Scientist: The target is a HEPN domain-containing protein, possibly one domain of a longer chain; HEPN domains are compact helical bundles. The site is a mostly helical face, rich in glutamates, with some greasy patches and an arginine at one edge. The binder is an antibody Fv, with heavy chain HC and light chain LC, each numbered sequentially from its first residue.
Target sequence: MPDHAAEGARWFRQAERDLEDASFNKQGQRYNVACFLSQQAAEKAIKAFLYRRGAEDVWGISLIDLCEDAKLFEMFFDTIKAEARQLDKYYDITRYPTFLPGGIPAEAFDDVDAERAIELAGIVIEFVGPRVA
Starting binder, HC then LC: VH: EVQLQESGPSLVKPSQTLSLTCSVTGDTRFANPVSWIRKFPGNKLEYMGYINVVSKTYYHPSLKSRISITRDTSKNQYYLQLNSVTTEDTATYYCASEYELVWGAGTTVTVSS VL: DIVLTQSPATLSVTPGDSVSLSCRASQSIYNALHWYQQKSHESPRLLIKYASELASGIPSRFSGSGSGTDFTLSINSVETEDFGMYFCQQVYLRIRTFGGGTKLEIK

Predicted starting complex, target first:
Amino acid sequence: MPDHAAEGARWFRQAERDLEDASFNKQGQRYNVACFLSQQAAEKAIKAFLYRRGAEDVWGISLIDLCEDAKLFEMFFDTIKAEARQLDKYYDITRYPTFLPGGIPAEAFDDVDAERAIELAGIVIEFVGPRVA
Amino acid sequence: EVQLQESGPSLVKPSQTLSLTCSVTGDTRFANPVSWIRKFPGNKLEYMGYINVVSKTYYHPSLKSRISITRDTSKNQYYLQLNSVTTEDTATYYCASEYELVWGAGTTVTVSS
Amino acid sequence: DIVLTQSPATLSVTPGDSVSLSCRASQSIYNALHWYQQKSHESPRLLIKYASELASGIPSRFSGSGSGTDFTLSINSVETEDFGMYFCQQVYLRIRTFGGGTKLEIK
Repeated sequence: MPDHAAEGARWFRQAERDLEDASFNKQGQRYNVACFLSQQAAEKAIKAFLYRRGAEDVWGISLIDLCEDAKLFEMFFDTIKAEARQLDKYYDITRYPTFLPGGIPAEAFDDVDAERAIELAGIVIEFVGPRVA
Repeated sequence: EVQLQESGPSLVKPSQTLSLTCSVTGDTRFANPVSWIRKFPGNKLEYMGYINVVSKTYYHPSLKSRISITRDTSKNQYYLQLNSVTTEDTATYYCASEYELVWGAGTTVTVSS
Repeated sequence: DIVLTQSPATLSVTPGDSVSLSCRASQSIYNALHWYQQKSHESPRLLIKYASELASGIPSRFSGSGSGTDFTLSINSVETEDFGMYFCQQVYLRIRTFGGGTKLEIK
């Protein structure tokens, strides 16, 4: 028995935890992980909104596409799309050497990258929070 | 259930700094955005600013030169500092959660010589 | 700054009456408007979020409508506990603004 409010809240709780874990990993100098989890936090936050509004089986990973889907319910998502899309690149390049000319993701990111990624994810979560609470 | 409570002095002299604390209980979140709002005599409400989940702050332009909002996540407390107060800063001060849109009980501060 | 103009400033009614309170924004804010109630010696209480969504625990006699620049809070069959101040708040900009309030009082 799906409860849209409960499903939205469940996804949002995980988004909040992913952001907390991003901050923890930045503090531990795990910058690629912090960037990845920031992307994950934002992705789950937008999905939380979509599930709260009755969407089913939300599969997208692109924050741009998820924001466009969310605009069908709340046009105001257009105001955070520019911030959200800056996280899209962190889905792959933070985890797979394939996307680097050399070296490994664990060594390719720094504190500035992680701080910005966390800030962007925070903007997305802050926008969604009152809409799913 | 999230609950907020303001605390601090009820009387502050002109030119001094007003310092208030917002204590948050019942919140299991890592960080909740918290805003500060004041109500002047005559029932006018002014949104002073807020601090977001990653400690970035946004302030009302008229207060930007003298306001500071900070937090201590280990204590789940948020702080308002307003420098160089005048009698025009006499108001009831509230903190509020951004997610739940719940307000504290408020604390009345009088600025008087 | 977005200015919110609430009218009337005071509304005197008898319990059981139905009333409408107005909030007008100086520019379009889409649905980004909240309604609060504040009774004497209490903190503000959220009634309506995003123009029309009833907040948790608020009686169904409260409803909100409007978008863009014109917003209405409606109370069907006012009860004695409803008397107090009502404020609208825009949440379109990061720095929110409030309307001047409408006082709902007993006739």
What holds the two together at the start?

Colleague: In the model, HC R29 and K56 form salt bridges with the target's E16 and E119, and HC Y50 hydrogen-bonds to the target's E126. HC Y99 lies against the target's F12, E126, G129 and P130. On the other side, LC Y30 and Y92 cover the target's M75 and F76, while LC Y50 meets the target's R131. Everything here, structures and effects on binding alike, is computed at the interface, not measured.

Scientist: Start with HC Y50D, in CDR-H2. Would it leave the binder binding the target any differently from the running best, which is still the starting design?

Colleague: Yes, much more weakly, by prediction. Y50 both hydrogen-bonds to the target's E126 and packs against it. With D50 the model settles on no reliable placement, so there are no new contacts to read. The likely problem is charge: an acid now faces an acid. The starting design stays.

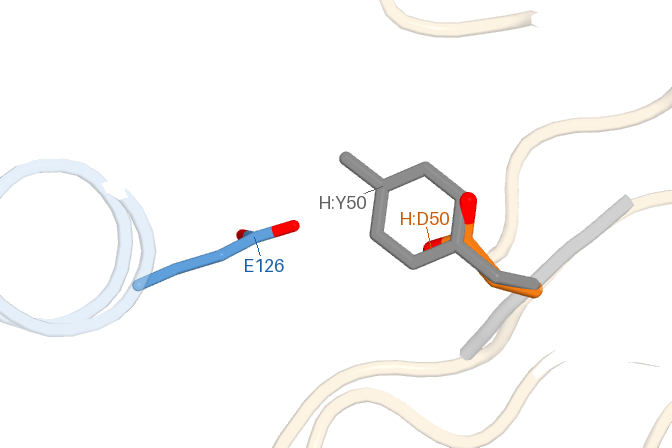
HC Y50D laid onto the earlier design's pose, with the old side chain gray, the new one orange and the target's E126 blue. In every panel, a dashed line is a polar contact in that particular model; the text counts only contacts that most of the models share.

Scientist: Next, two LC substitutions together: A32H in CDR-L1 and Y50K in CDR-L2. Is the pair likely to strengthen binding?

Colleague: No, it probably weakens it severely. A32 rests on the target's F76, and Y50 hydrogen-bonds to the target's R131 and stacks its bulk there. The variant has no dependable predicted pose. K50 would bring a positive charge towards R131, which may be part of the trouble, but the two substitutions can't be separated. The running best is unchanged.

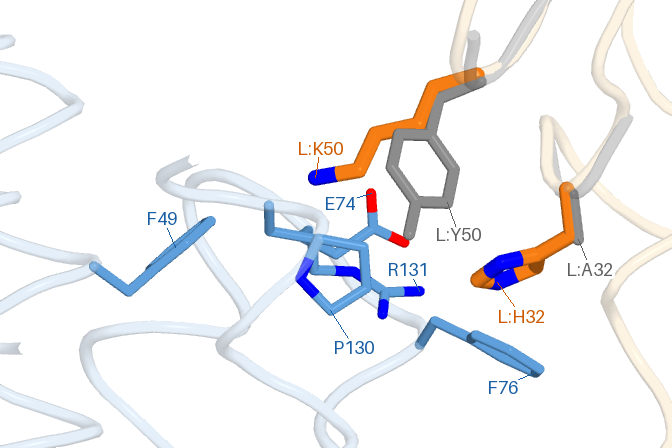
LC A32H and Y50K laid onto the earlier design's pose, with the target's F49, E74, F76, P130 and R131.

Scientist: Now HC F30M in CDR-H1 with HC E98W in CDR-H3. How does that variant look for binding?

Colleague: Promising: predicted binding improves by a wide margin, and this becomes the running best. M30 still packs on the target's E20, as F30 did. E98 made only slight contact with the target's P130, whereas W98 packs on E126 and P130 and hydrogen-bonds to the backbone of E126. HC N52 and LC R94 also pick up E126, by hydrogen bond and salt bridge, while LC N31 loses its hydrogen bond to E74. Swapping an acid for a large aromatic beside E126 plausibly helps, though the pair was tested as one.

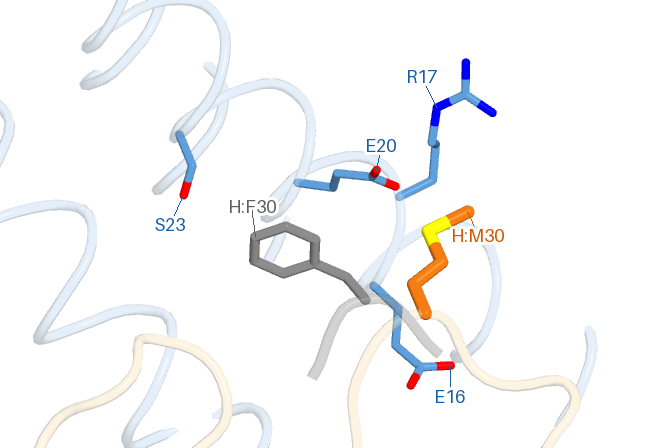
HC F30M, with the target's E16, R17, E20 and S23.

Scientist: On that background, HC V54W in CDR-H2 and LC R94S in CDR-L3. Is the binder then predicted to hold the target more avidly, or less?

Colleague: Far less avidly, the model suggests. V54 sits on the target's L19 and I118, and R94 holds the salt bridge to E126. The prediction can't place the variant with confidence. Serine has no charge to offer E126, and tryptophan is much bulkier than valine; either could be to blame. The running best keeps V54 and R94.

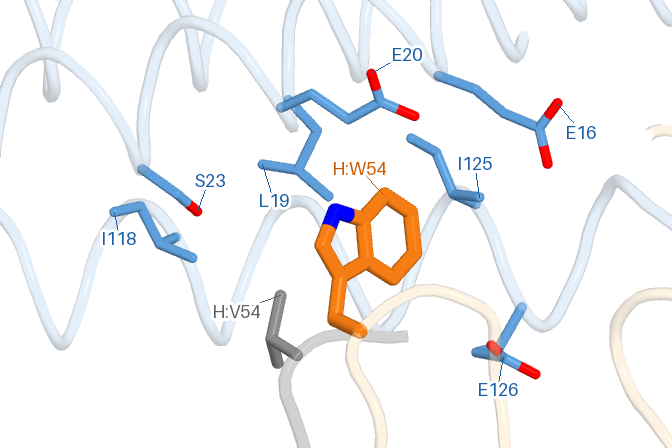
HC V54W, with the target's E16, L19, E20, S23, I118, I125 and E126.

Scientist: Then HC M30F, which restores the original residue, together with HC E100T in CDR-H3. Is predicted binding gained or reduced?

Colleague: Gained, plainly, according to the prediction, so this variant is carried forward. The whole pose shifts. M30 lay on the target's E20; F30 now packs on A133. Residue 100 has no lasting target contact before or after. HC K56 trades E119 for a salt bridge with E115, V54 leaves I118 and reaches S23, and Y99 gains a hydrogen bond to E16, while R29 gives up its salt bridge there. Losing an acid near a glutamate-rich surface may help, but the contacts don't show which substitution matters.

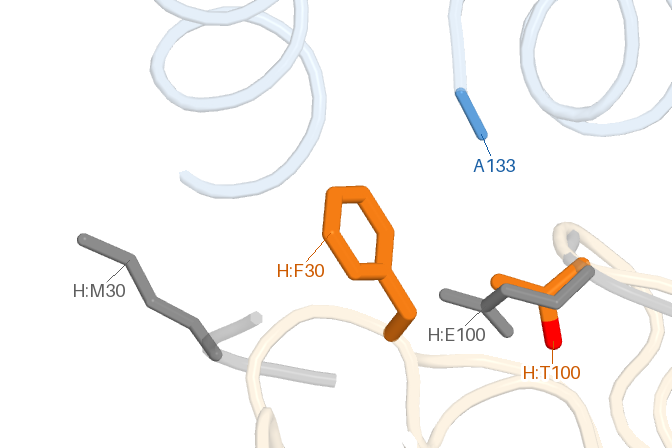
HC M30F and E100T, the old binder laid onto the new pose, with the target's A133.

Scientist: Back to the light chain: Y30N in CDR-L1 and Y50K in CDR-L2. Does this pair improve predicted binding to the target?

Colleague: No, it is predicted to make binding much worse. Y30 packs on the target's F76 and T79; N30 keeps only F76. Y50 loses its hydrogen bond and packing at R131, and K50 instead forms a salt bridge with E74 while sitting close to R131. Repulsion between those two positive charges probably costs more than the new salt bridge returns. The running best stands.

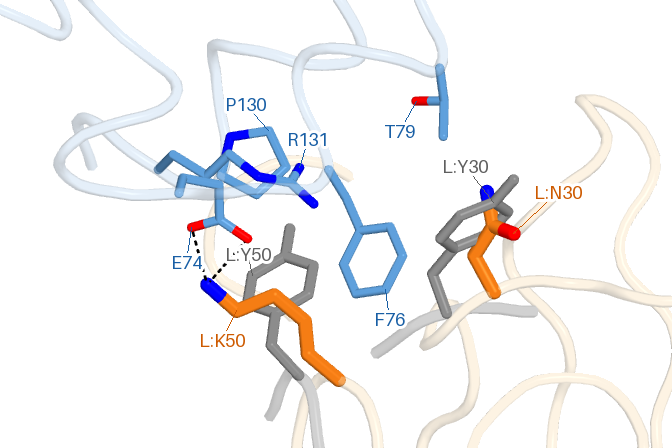
LC Y30N and Y50K, with the target's E74, F76, T79, P130 and R131.

Scientist: What about HC F30S in CDR-H1 with HC V53T in CDR-H2? Is that variant expected to bind any differently from the running best?

Colleague: Yes, much more weakly, in the prediction. F30's packing on the target's A133 gives way to a hydrogen bond from S30 to E20. Residue 53 has only marginal contacts in either form. Around them, R29 and K56 return to E16 and E119, V54 returns to I118, and the contacts of K56 with E115 and Y99 with E16 disappear. Serine is probably too small and polar to replace phenylalanine's greasy surface, though V53T came along too. Neither substitution is kept.

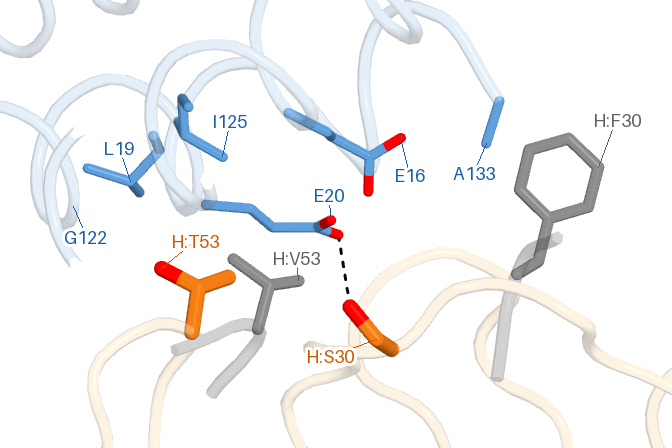
HC F30S and V53T, with the target's E16, L19, E20, G122, I125 and A133.

Scientist: HC P33R in CDR-H1 and HC N52R in CDR-H2 would add two positive charges near a glutamate. Is that likely to strengthen binding?

Colleague: No, it probably weakens it badly. P33 only brushes the target's E126, while N52 hydrogen-bonds to it. With both arginines the model finds no trustworthy pose. Opposite charge alone evidently isn't enough in this prediction; two long side chains may simply be too large here. The running best keeps P33 and N52.

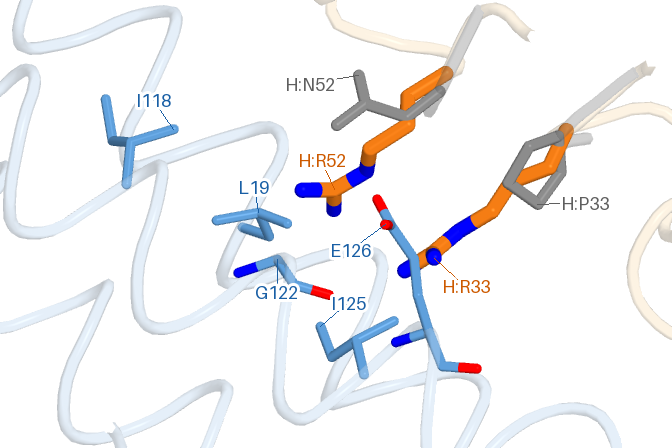
HC P33R and N52R laid onto the earlier design's pose, with the target's L19, I118, G122, I125 and E126.

Scientist: And LC Y30E in CDR-L1 with LC Y50R in CDR-L2: how does that look for binding?

Colleague: Poor; predicted binding deteriorates, clearly though not drastically. E30 keeps its packing on the target's F76 and swaps packing on T79 for a hydrogen bond. R50 still packs on R131 but loses the hydrogen bond and sets like charge against like. That repulsion is the likelier cost, with the caveat that both residues changed. The running best remains.

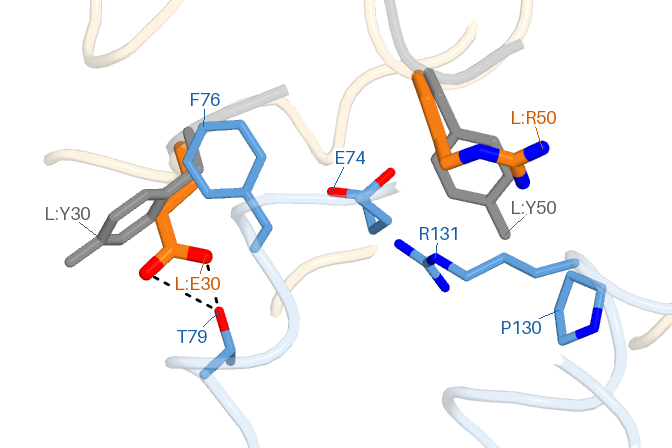
LC Y30E and Y50R, with the target's E74, F76, T79, P130 and R131.

Scientist: A single substitution now, HC R29L in CDR-H1. Is the binder's predicted avidity higher or lower after it?

Colleague: Lower, it seems, by a plain margin. That is surprising, because R29 sits near the target's R13, a like charge, and L29 packs on R13 instead. On the light chain, A32 and Y92 gain contact with F76 as N31 loses it. These contacts don't explain the predicted loss. R29 stays in the running best.

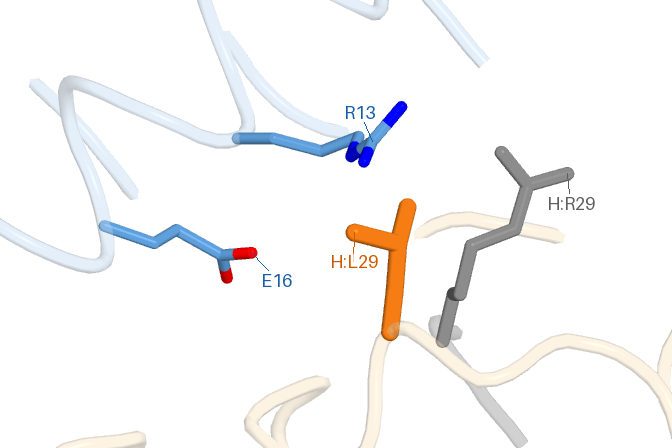
HC R29L, with the target's R13 and E16.

Scientist: HC V54I, in CDR-H2, is a gentler change. Is predicted binding gained or reduced?

Colleague: Neither; the prediction is essentially unchanged. Valine and isoleucine both pack on the target's L19, E20 and S23. They are similar greasy side chains, so one probably does the other's job. With no gain, the running best keeps V54.

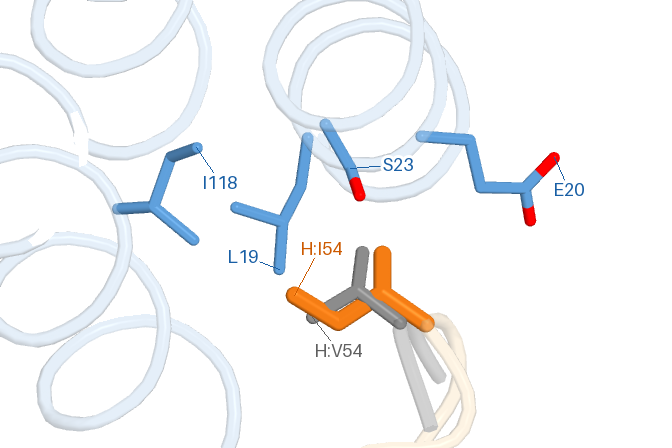
HC V54I, with the target's L19, E20, S23 and I118.

Scientist: Two aromatic substitutions next: HC N52Y in CDR-H2 and HC W98F in CDR-H3. Does the pair improve predicted binding?

Colleague: No, it makes predicted binding much worse. Y52 gives up N52's hydrogen bond to the target's E126, though it packs on L19, G122 and E126 and hydrogen-bonds to the backbone of G122. F98 has only a faint contact with E126, where W98 packed firmly and hydrogen-bonded to the backbone. Y99 also loses its hydrogen bond to E16. Phenylalanine's side chain can't hydrogen-bond, which may contribute, but the blame can't be divided. Both originals stay.

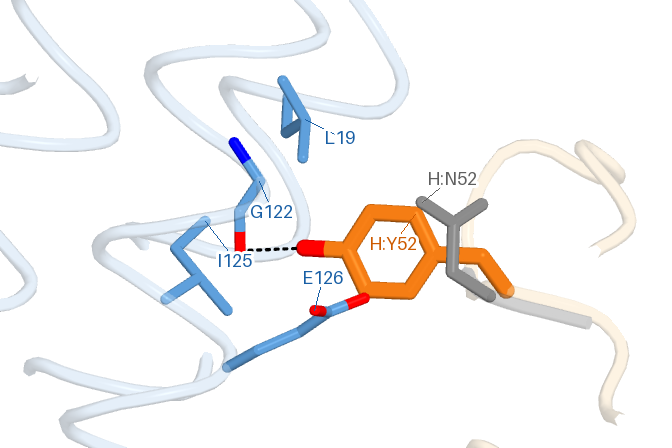
HC N52Y, with the target's L19, G122, I125 and E126.

Scientist: HC N52K and HC Y58K, both in CDR-H2, again put positive charge near glutamates. Is this variant predicted to bind differently from the running best?

Colleague: Yes, far more weakly, as modelled. N52 hydrogen-bonds to the target's E126, and Y58 lightly touches E119. No convincing pose emerges with the two lysines, so their contacts are unknown. Perhaps a compact polar residue suits position 52 better than a long charged one. The running best is unchanged.

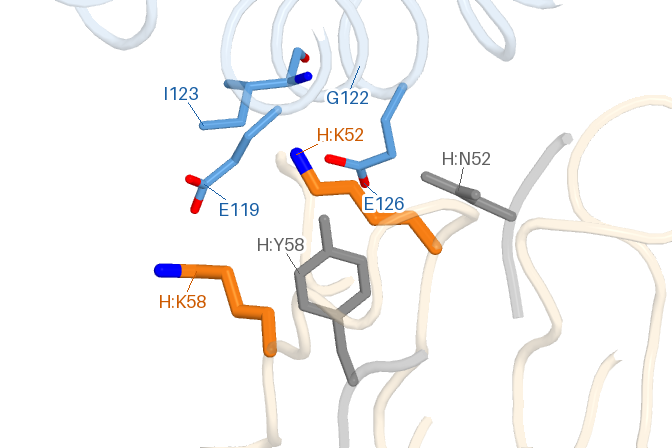
HC N52K and Y58K, with the target's E119, G122, I123 and E126.

Scientist: Now one from each chain: HC W98V in CDR-H3 and LC A32E in CDR-L1. Is that likely to strengthen binding?

Colleague: No, probably neutral. V98 drops W98's packing and hydrogen bond at the target's E126, keeping a slight touch on P130, and HC Y99 loses its hydrogen bond to E16 while packing on E126. Meanwhile E32, where alanine had no stable contact, forms a salt bridge with R131. That attraction may offset what is lost, but only separate variants could show it. The running best keeps W98 and A32.

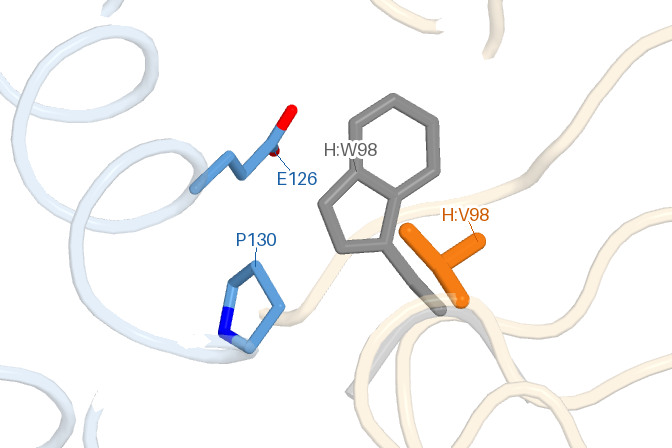
HC W98V, with the target's E126 and P130.

Scientist: On the light chain, K49L in the framework and R94E in CDR-L3. How does this pair look for binding?

Colleague: Poor; binding is expected to fall sharply. K49 contributes little more than a graze of the target's P130, but R94 holds the salt bridge to E126. The model offers no reliable pose for the variant. E94 would face E126 with the same negative charge, a probable cause, though K49L isn't ruled out. Nothing is carried forward.

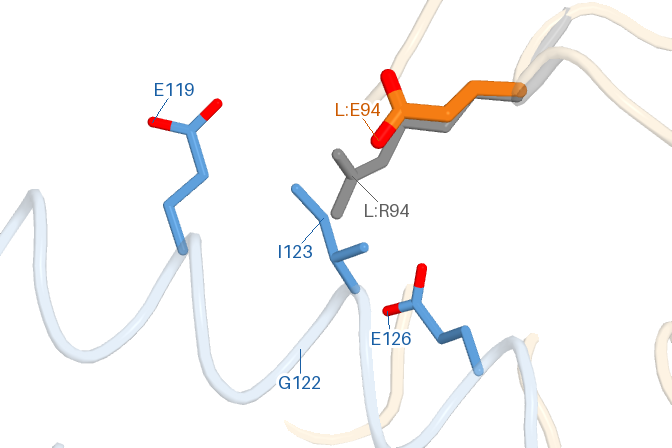
LC R94E laid onto the earlier design's pose, with the target's E119, G122, I123 and E126.

Scientist: HC P33V, alone, in CDR-H1. Is the result predicted to be more avid or less?

Colleague: More avid, it seems, by a plain margin, and it becomes the running best. P33 merely skimmed the target's E126, and V33 has no firm contact at all. The visible gains are next door: HC N32 now packs on and hydrogen-bonds to E16, and HC V53 packs on E16 as well. The predicted benefit is probably indirect; the contacts don't show how valine brings it about.

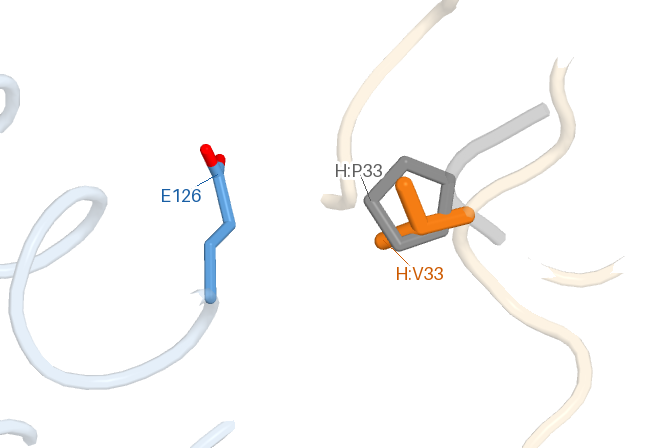
HC P33V, with the target's E126.

Scientist: And HC Y99W in CDR-H3, on top of that. Is predicted binding gained or reduced?

Colleague: Reduced, and heavily, in the prediction. W99 still packs on the target's F12, E126, G129 and P130, and adds I125, but it loses both the packing and the hydrogen bond at E16. N32 stops packing on E16, V53 leaves L19, and LC Y50 loses its hydrogen bond to R131. Tryptophan is larger and lacks tyrosine's hydroxyl, so it probably fits less well. Y99 stays.

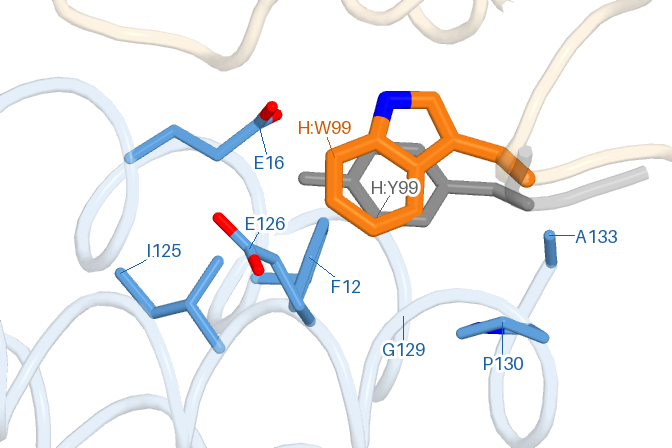
HC Y99W, with the target's F12, E16, I125, E126, G129, P130 and A133.

Scientist: So which design is the overall best?

Colleague: The one with P33V. It differs from the start by three HC substitutions, P33V, E98W and E100T, and its predicted binding is far stronger than the starting design's.
Final binder, HC then LC: VH: EVQLQESGPSLVKPSQTLSLTCSVTGDTRFANVVSWIRKFPGNKLEYMGYINVVSKTYYHPSLKSRISITRDTSKNQYYLQLNSVTTEDTATYYCASWYTLVWGAGTTVTVSS VL: DIVLTQSPATLSVTPGDSVSLSCRASQSIYNALHWYQQKSHESPRLLIKYASELASGIPSRFSGSGSGTDFTLSINSVETEDFGMYFCQQVYLRIRTFGGGTKLEIK

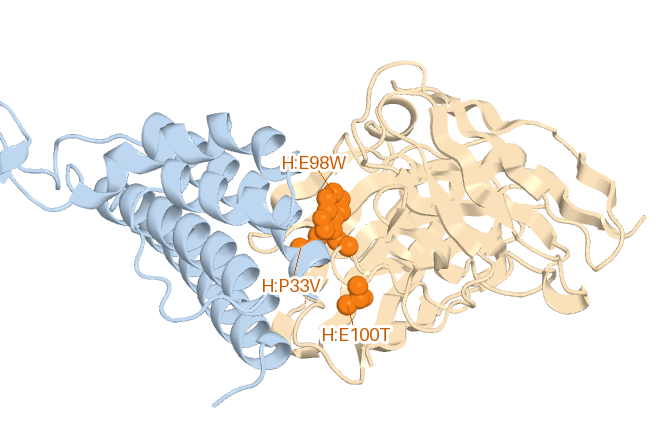
The whole final complex, target pale blue and binder pale orange, with the side chains that differ from the start as orange spheres.

Scientist: What does this target want from a binder, then?

Colleague: The predictions favor a heavy chain that reads the E16 and E126 region closely. Tyrosine suits HC 50 and HC 99: aspartate at 50 and tryptophan at 99 are each predicted to do great harm on their own. Asparagine looks best at HC 52, since arginine, lysine and tyrosine all fare badly there, though always with a second substitution. HC 54 wants a modest greasy side chain, valine or isoleucine; tryptophan did badly, but alongside the loss of LC R94.

Scientist: And the positions that changed?

Colleague: Valine beats proline at HC 33 in the predictions, tested alone. Tryptophan at HC 98 arrived with a large predicted gain, yet valine there was neutral alongside LC A32E, so it is useful rather than proven essential. For E100T, the evidence is tied to M30F. Phenylalanine at HC 30 is favored over serine, again from a paired test, and HC R29 is worth keeping even though its contacts don't say why.

Scientist: What about the light chain?

Colleague: Keep tyrosine at LC 50, against the target's R131; every variant with lysine or arginine there lost predicted binding, always in company. Keep arginine at LC 94, opposite E126, though its replacements were also tested only in pairs. Above all, the predictions favor avoiding acids that face E126 and positive charges that face R131. Nor do they support assuming that extra positive charge near the glutamates will help: size and fit seem to matter as much.